Side-chain changes in a nanobody modelled against the S1 motif domain of RRP5

The starting design is a nanobody (VHH) that sits against the S1 motif domain of the Arabidopsis thaliana rRNA biogenesis protein RRP5, using all three CDR loops and part of its framework. All structures and outcomes here are computed estimates, not measurements.

Target sequence: GSVVHAEITEIKPFELRVNFGNSFRGRIHITEVNDASTSDEPFAKFRVGQSISARVVAKPCHTDIKKTQLWELSVK

Starting design: QVQLVESGGRLVQTGGSLRLSCAASGDTFSRYSFGWFRQAPGKEREFVAAIWRDGGKTYYADSVAGRFTISRDNAKNTVALQMNSLKPEDTAIYYCAAVKQLSLDIVKLYWGQGTQVTVSS

Modelled complex:
Amino acid sequence: GSVVHAEITEIKPFELRVNFGNSFRGRIHITEVNDASTSDEPFAKFRVGQSISARVVAKPCHTDIKKTQLWELSVK
Amino acid sequence: QVQLVESGGRLVQTGGSLRLSCAASGDTFSRYSFGWFRQAPGKEREFVAAIWRDGGKTYYADSVAGRFTISRDNAKNTVALQMNSLKPEDTAIYYCAAVKQLSLDIVKLYWGQGTQVTVSS
């Protein structure tokens, strides 16, 4: 549940990639963006470099420290 | 622009298998990532599976992981969804989506008309 301020770093076909809190990385899946699953331009209101408010919905769930640790976020 | 036609939806029994197909035309197939979405009566459309244009990497919703397999055939310009161990909760209209990265900031989705899958007990 916590709300964080995140910066969009990439807009990908099915997700947004973000940074927050200096060193944390996250993603917002298309299913966590309002109306994106029924839209022709699911991420039209977002830009690379934009700061957004997002809610943390899950922590990274793998133990391999060599992989990028992606927090799961939502803007619903 | 790309045009998508889904096929293969039908009535099947619980525990059965079904293969959906999505034929893509009107643009270069290899430039697109593809996904399957579904919408049950009275519910919002939900993500099922995706296959990326680069390397063919796949991603699945937790509710279908291990049971469904997305694939693409660049020679036939088709995307498939193999559905195994079907359950009544898989009943929905299934939509193919094609996704094109137009710029760093712009992603465009193109949708098919849908194909009905009904899983009976």

Numbering is sequential along each chain and follows no antibody scheme. Binder residues Ser33, Phe37, Ala50, Trp52 and Val99 gather around the target's Pro13–Phe14 loop, while binder Phe47 and Tyr59 meet target His29. CDR3 spans target Ile11, Val48 and the loop carrying Asp40. Each variant is built on and compared with the reference, the best design so far, which is initially the starting design.

Val99Arg with Val107Ile, both in CDR3, is expected to give a weaker binder. In the reference, Val99 rests on target Pro13 and Phe14, and Val107 on Ile11 and Pro13. The variant cannot be placed reliably, so its contacts are unknown, but a long, charged arginine seems ill suited to this nonpolar patch.

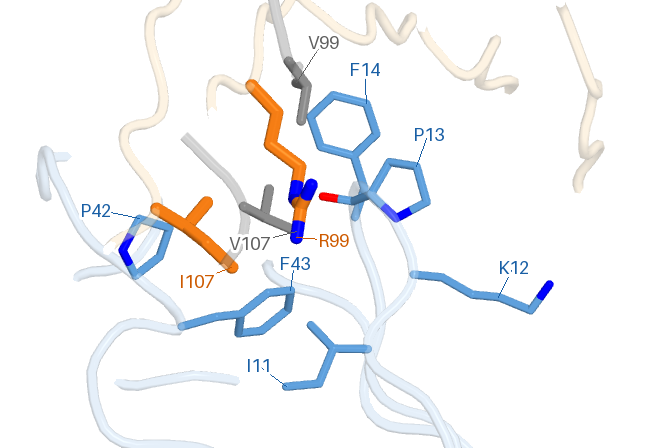
Val107Ile and Val99Arg near target Ile11, Pro13 and Phe14, with old side chains in gray, new ones in orange and target residues in blue. The close-ups each come from a single predicted structure, whose polar contacts are dashed; the discussion ignores those that don't recur across predictions.

Ala50Tyr in CDR2, paired with Val107Ile, is disfavored by the calculation. Ala50 lies against target Phe14, where a tyrosine ring may not fit. The variant's binding mode is uncertain, and Val107Ile could also be responsible.

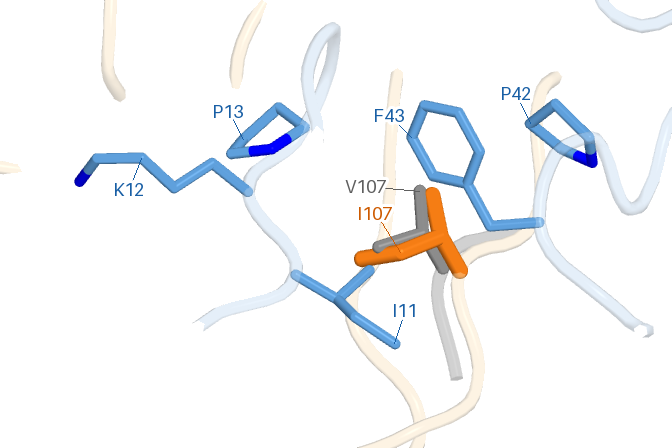
Val107Ile beside target Ile11, Lys12 and Pro13.

For Val99Thr, Asp105Phe, Val107Arg and Lys108Leu together, the predicted effect is negative. These CDR3 changes put polar groups in place of both valines, and remove the side chains that hydrogen-bond to the target's Val48 backbone (Asp105) and form a salt bridge with its Asp40 (Lys108). No dependable complex emerges to separate their effects.

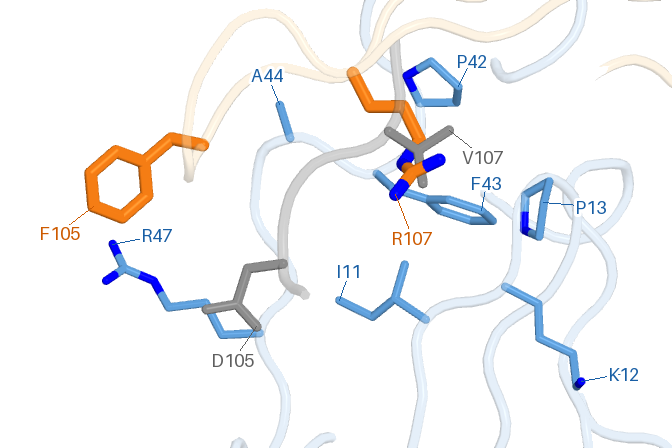
Val107Arg and Asp105Phe near target Ile11, Pro13 and Arg47.

Gly35Phe in CDR1 with Leu104Phe in CDR3 is expected to bind more weakly. Gly35 only grazes target Phe14, as Leu104 does Ile11 and Val48. The variant has no well-defined placement, and such light contacts need not mean there is room for aromatic rings.

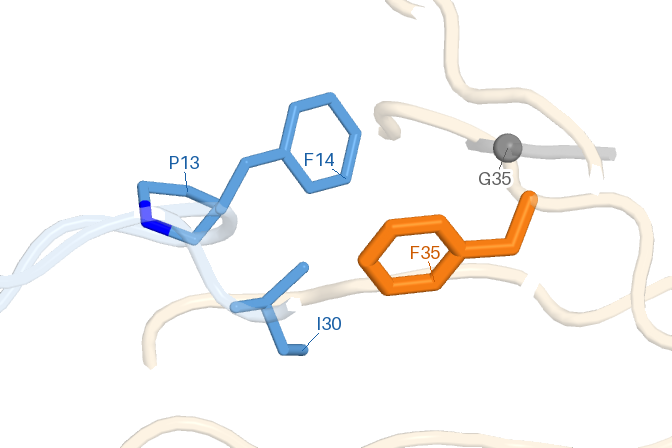
Gly35Phe beside target Pro13, Phe14 and Ile30.

The calculation strongly disfavors Tyr59Phe with Lys108Tyr. The pair removes the CDR2 hydroxyl available to hydrogen-bond with target Arg27 and the positive charge facing Asp40. Either loss could matter, and the new arrangement is unresolved.

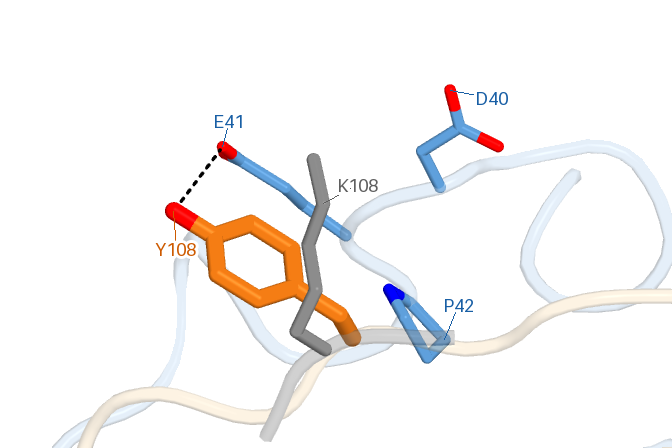
Lys108Tyr beside target Asp40, Glu41 and Pro42.

Lys108Asp alone has a large negative predicted effect. It replaces the salt-bridge partner of target Asp40 with a like charge, close to Glu41 as well. Repulsion is a plausible cause, although the variant yields no trustworthy geometry to confirm it.

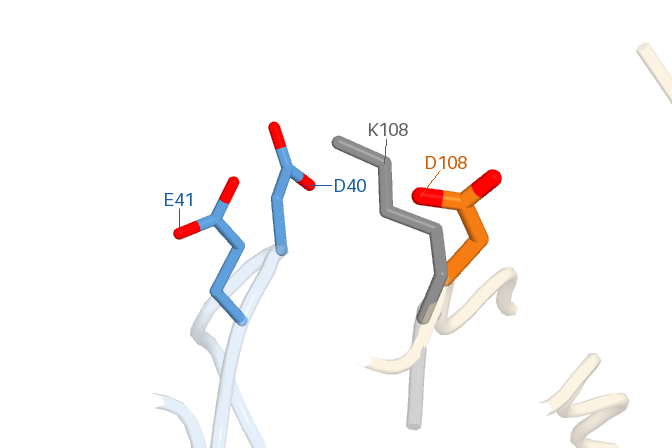
Lys108Asp beside target Asp40 and Glu41.

Leu109His, in CDR3, is expected to be a stronger binder. Leucine contacts target Asp40 and Pro42 and makes a backbone-to-backbone hydrogen bond with Asp40. Histidine keeps these, reaches Phe14 and adds a hydrogen bond to the Pro13 backbone. Its flat, polar ring appears to link the two target loops, and this variant becomes the reference.

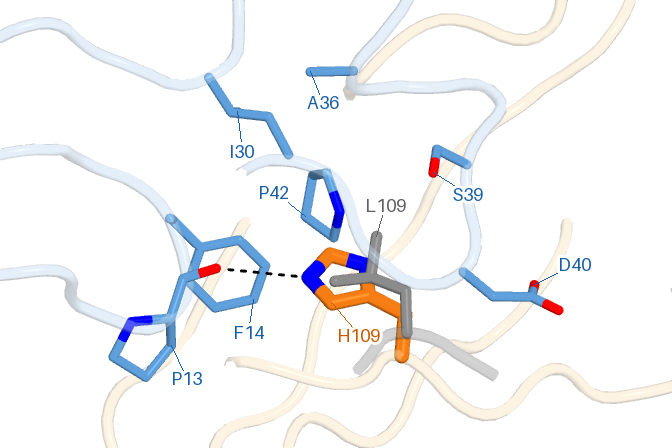
Leu109His among target Pro13, Phe14, Asp40 and Pro42.

Trp52Tyr with Lys108Arg is favored by the calculation. In the current reference, Trp52 in CDR2 contacts target Phe14; tyrosine covers both Pro13 and Phe14 and hydrogen-bonds to Glu15. Lys108 now merely lies against target Asp40 and Glu41, whereas arginine, with its broad charged group, forms salt bridges with both. Either change may account for the gain, and both are carried forward.

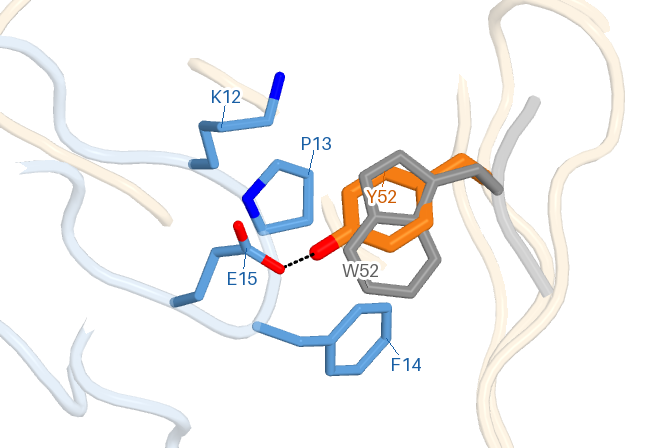
Trp52Tyr beside target Pro13, Phe14 and Glu15.

Ala50Trp is expected to be a much weaker binder. The methyl group against target Phe14 gives way to the largest side chain, and the nanobody no longer settles into a clear position. Crowding is the likely reason, consistent with the earlier variant containing Tyr50.

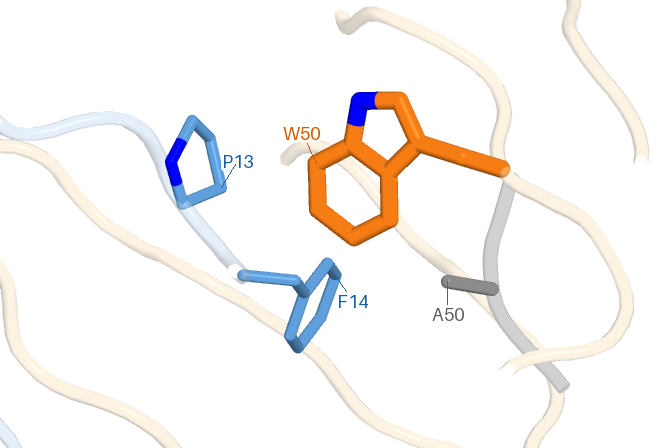
Ala50Trp beside target Pro13 and Phe14.

The predicted effect of Ala50Tyr with Val107Gly is strongly negative. It again adds bulk by target Phe14, while deleting the side chain that covers Ile11 and Pro13. The complex is too uncertain to apportion the loss.

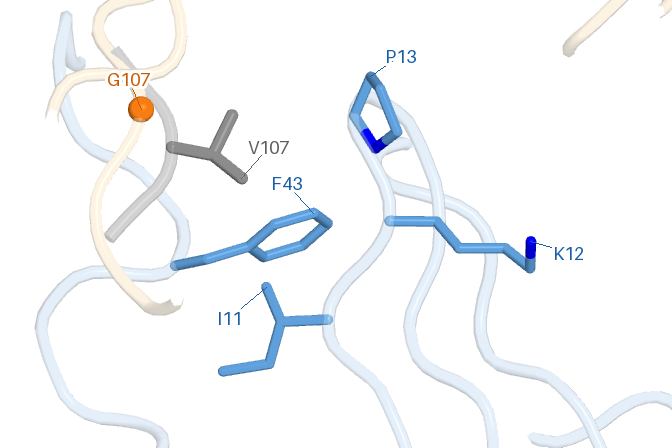
Val107Gly beside target Ile11, Lys12 and Pro13.

Gln101Val, in CDR3, is heavily disfavored by the calculation. Glutamine hydrogen-bonds to the backbone of target Ile11. Valine's short, nonpolar side chain cannot do so and only brushes Pro13, which suggests that this site needs both reach and polarity.

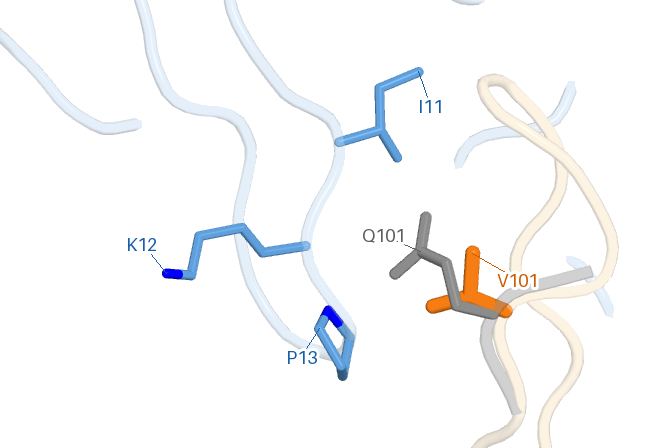
Gln101Val beside target Ile11, Lys12 and Pro13.

Combining Val99Ala, Gln101Leu, Leu104Glu and Ile106Thr in CDR3 gives a negative predicted effect. Ala99 still contacts target Pro13 and Phe14, but Leu101 loses the hydrogen bond to Ile11. Glu104 only skims target Val48, and Thr106 gives up a marginal contact with Glu41. Framework contacts shift too, with binder Glu44 gaining a salt bridge to target Lys76 and Phe47 leaving target Ile30. The lost hydrogen bond is a plausible contributor but is not isolated here.

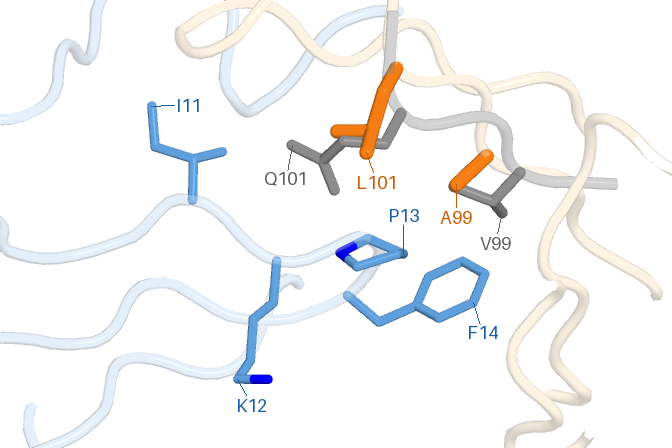
Val99Ala and Gln101Leu near target Ile11, Pro13 and Phe14.

With Gln101His, the design is expected to bind more weakly. Histidine preserves the hydrogen bond to the target's Ile11 backbone, and the framework gains contacts with Ser37 and Thr38. The contacts do not explain the loss, but that bond alone is evidently not enough to match glutamine.

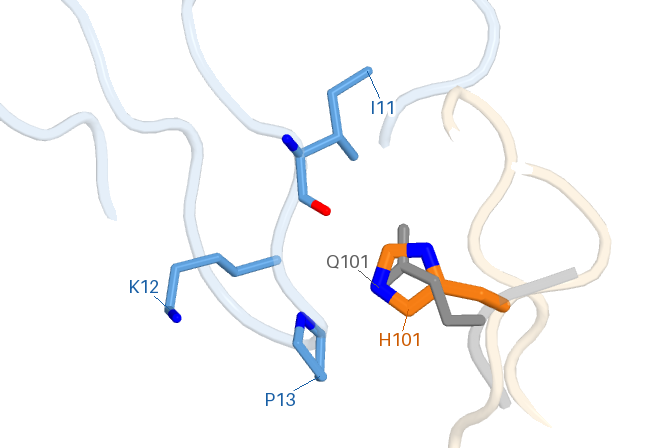
Gln101His beside target Ile11, Lys12 and Pro13.

Tyr59Asn, Leu104Pro, Asp105Ser and His109Trp together have a positive predicted effect. Asn59 trades contact with target Arg27 for a hydrogen bond to His29. Where leucine made only glancing contacts, Pro104 rests on target Glu10 and forms a backbone-to-backbone hydrogen bond with Ile11, perhaps because proline stiffens CDR3. Ser105 lies against target Val48, giving up aspartate's hydrogen bond there and its contact with Arg47.

Trp109 loses histidine's hydrogen bonds but sits among target Phe14, Ile30 and Pro42, a nonpolar cluster suited to a large ring. Binder Arg108 loses its salt bridge to Asp40 and Val107 leaves Pro13, while framework Arg45 gains hydrogen bonds to the target backbone at Ser37 and Ser39. No single change can be credited, and all four enter the reference.

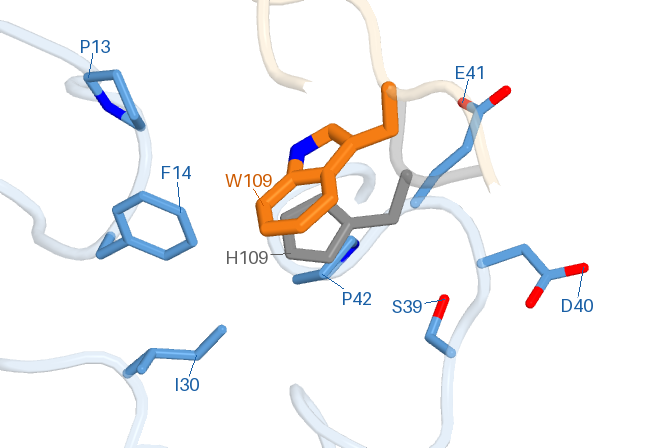
His109Trp among target Phe14, Ile30, Asp40 and Pro42.

A much weaker binder is expected from Ser33Thr, Gly35Arg, Pro104Lys and Val107Ala. These enlarge the CDR1 residues by target Pro13 and Phe14, replace the proline at Glu10, and trim the valine against Ile11 and Lys12. The variant's placement is unreliable, so crowding and lost packing remain conjectures.

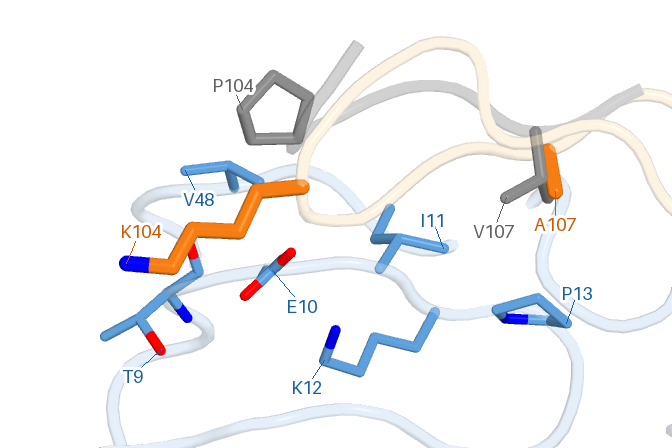
Val107Ala and Pro104Lys near target Glu10, Ile11 and Lys12, with the variant laid onto the earlier design's pose.

The set Ser33Ala, Lys57Gly, Ser105Thr and Val107Glu is disfavored by the calculation. Ala33 and Thr105 keep their contacts with target Pro13 and Val48, respectively, and CDR2 position 57 has no lasting contact either way. Glu107 meets target Ile11 and Lys12 only loosely, while binder Pro104 leaves Glu10 and Trp109 leaves Ile30. Replacing valine with a charged group may loosen CDR3, though the other changes could contribute.

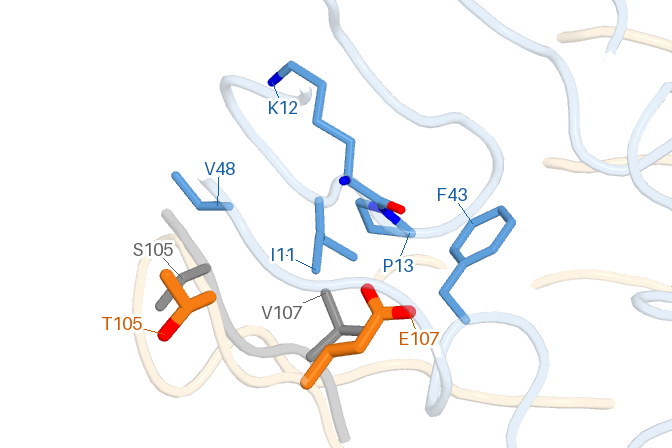
Val107Glu and Ser105Thr near target Ile11, Lys12 and Val48.

On its own, Gln101Leu has a negative predicted effect. Leucine makes only faint contact with target Ile11 and lacks the hydrogen bond, as valine did. Framework contacts around target Ser37 rearrange, apparently without compensating.

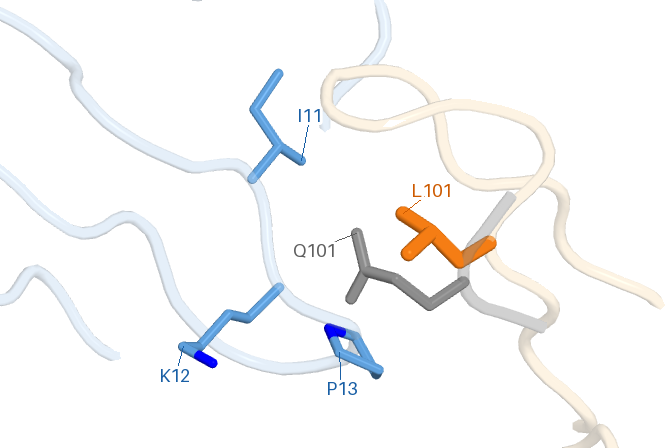
Gln101Leu beside target Ile11, Lys12 and Pro13.

Thr58Pro, in CDR2, leaves predicted binding about unchanged. Neither side chain has a persistent target contact, and the loss of binder Pro104's contact with target Glu10 has little apparent cost. The reference keeps Thr58.

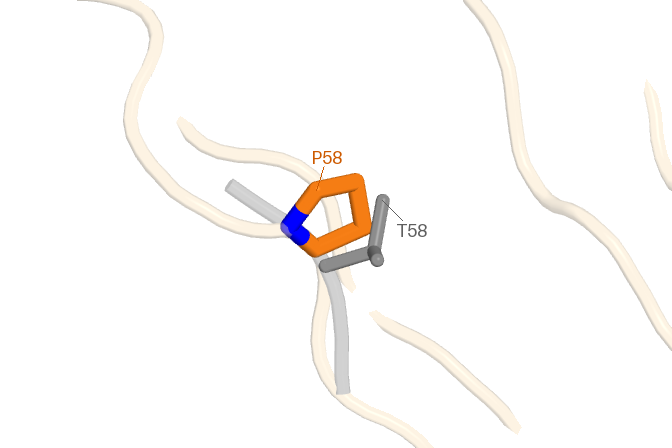
Thr58Pro, with no target residue close enough to be drawn.

The best design overall carries Trp52Tyr, Tyr59Asn, Leu104Pro, Asp105Ser, Lys108Arg and Leu109Trp. It is expected to be a much stronger binder than the starting design, and its interface is modelled with confidence.

Final design: QVQLVESGGRLVQTGGSLRLSCAASGDTFSRYSFGWFRQAPGKEREFVAAIYRDGGKTNYADSVAGRFTISRDNAKNTVALQMNSLKPEDTAIYYCAAVKQLSPSIVRWYWGQGTQVTVSS

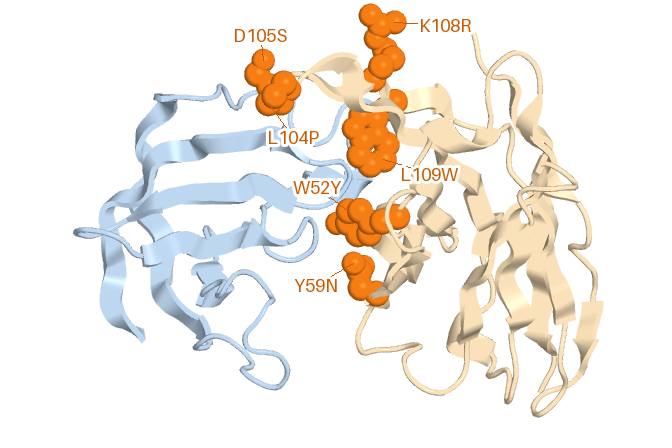
The whole final complex, with the target in pale blue, the binder in pale orange and side chains that differ from the start as orange spheres.

The predictions favor a binder that encloses target Pro13 and Phe14 with compact side chains at 33, 50 and 99 and aromatic rings at 37, 52 and 109. Position 109 gains from a ring that reaches Phe14, and tyrosine at 52 can also bond to Glu15. Along target residues 10 to 12, the favored set is glutamine at 101, proline at 104 and valine at 107. Asparagine at 59 and serine at 105 suit target His29 and Val48, although they, Tyr52, Pro104, Arg108 and Trp109 were each introduced alongside other changes.

Near the acidic Asp40–Glu41 loop, the predictions favor positive charge, supplied by binder Arg108 and by framework Arg45, which makes the salt bridge to Asp40 in the final complex. They disfavor tryptophan at 50, aspartate at 108, and valine, leucine or histidine at 101. On the less direct evidence of combined changes, they also argue against tyrosine at 50, bulk at 35 and replacing the valines at 99 and 107.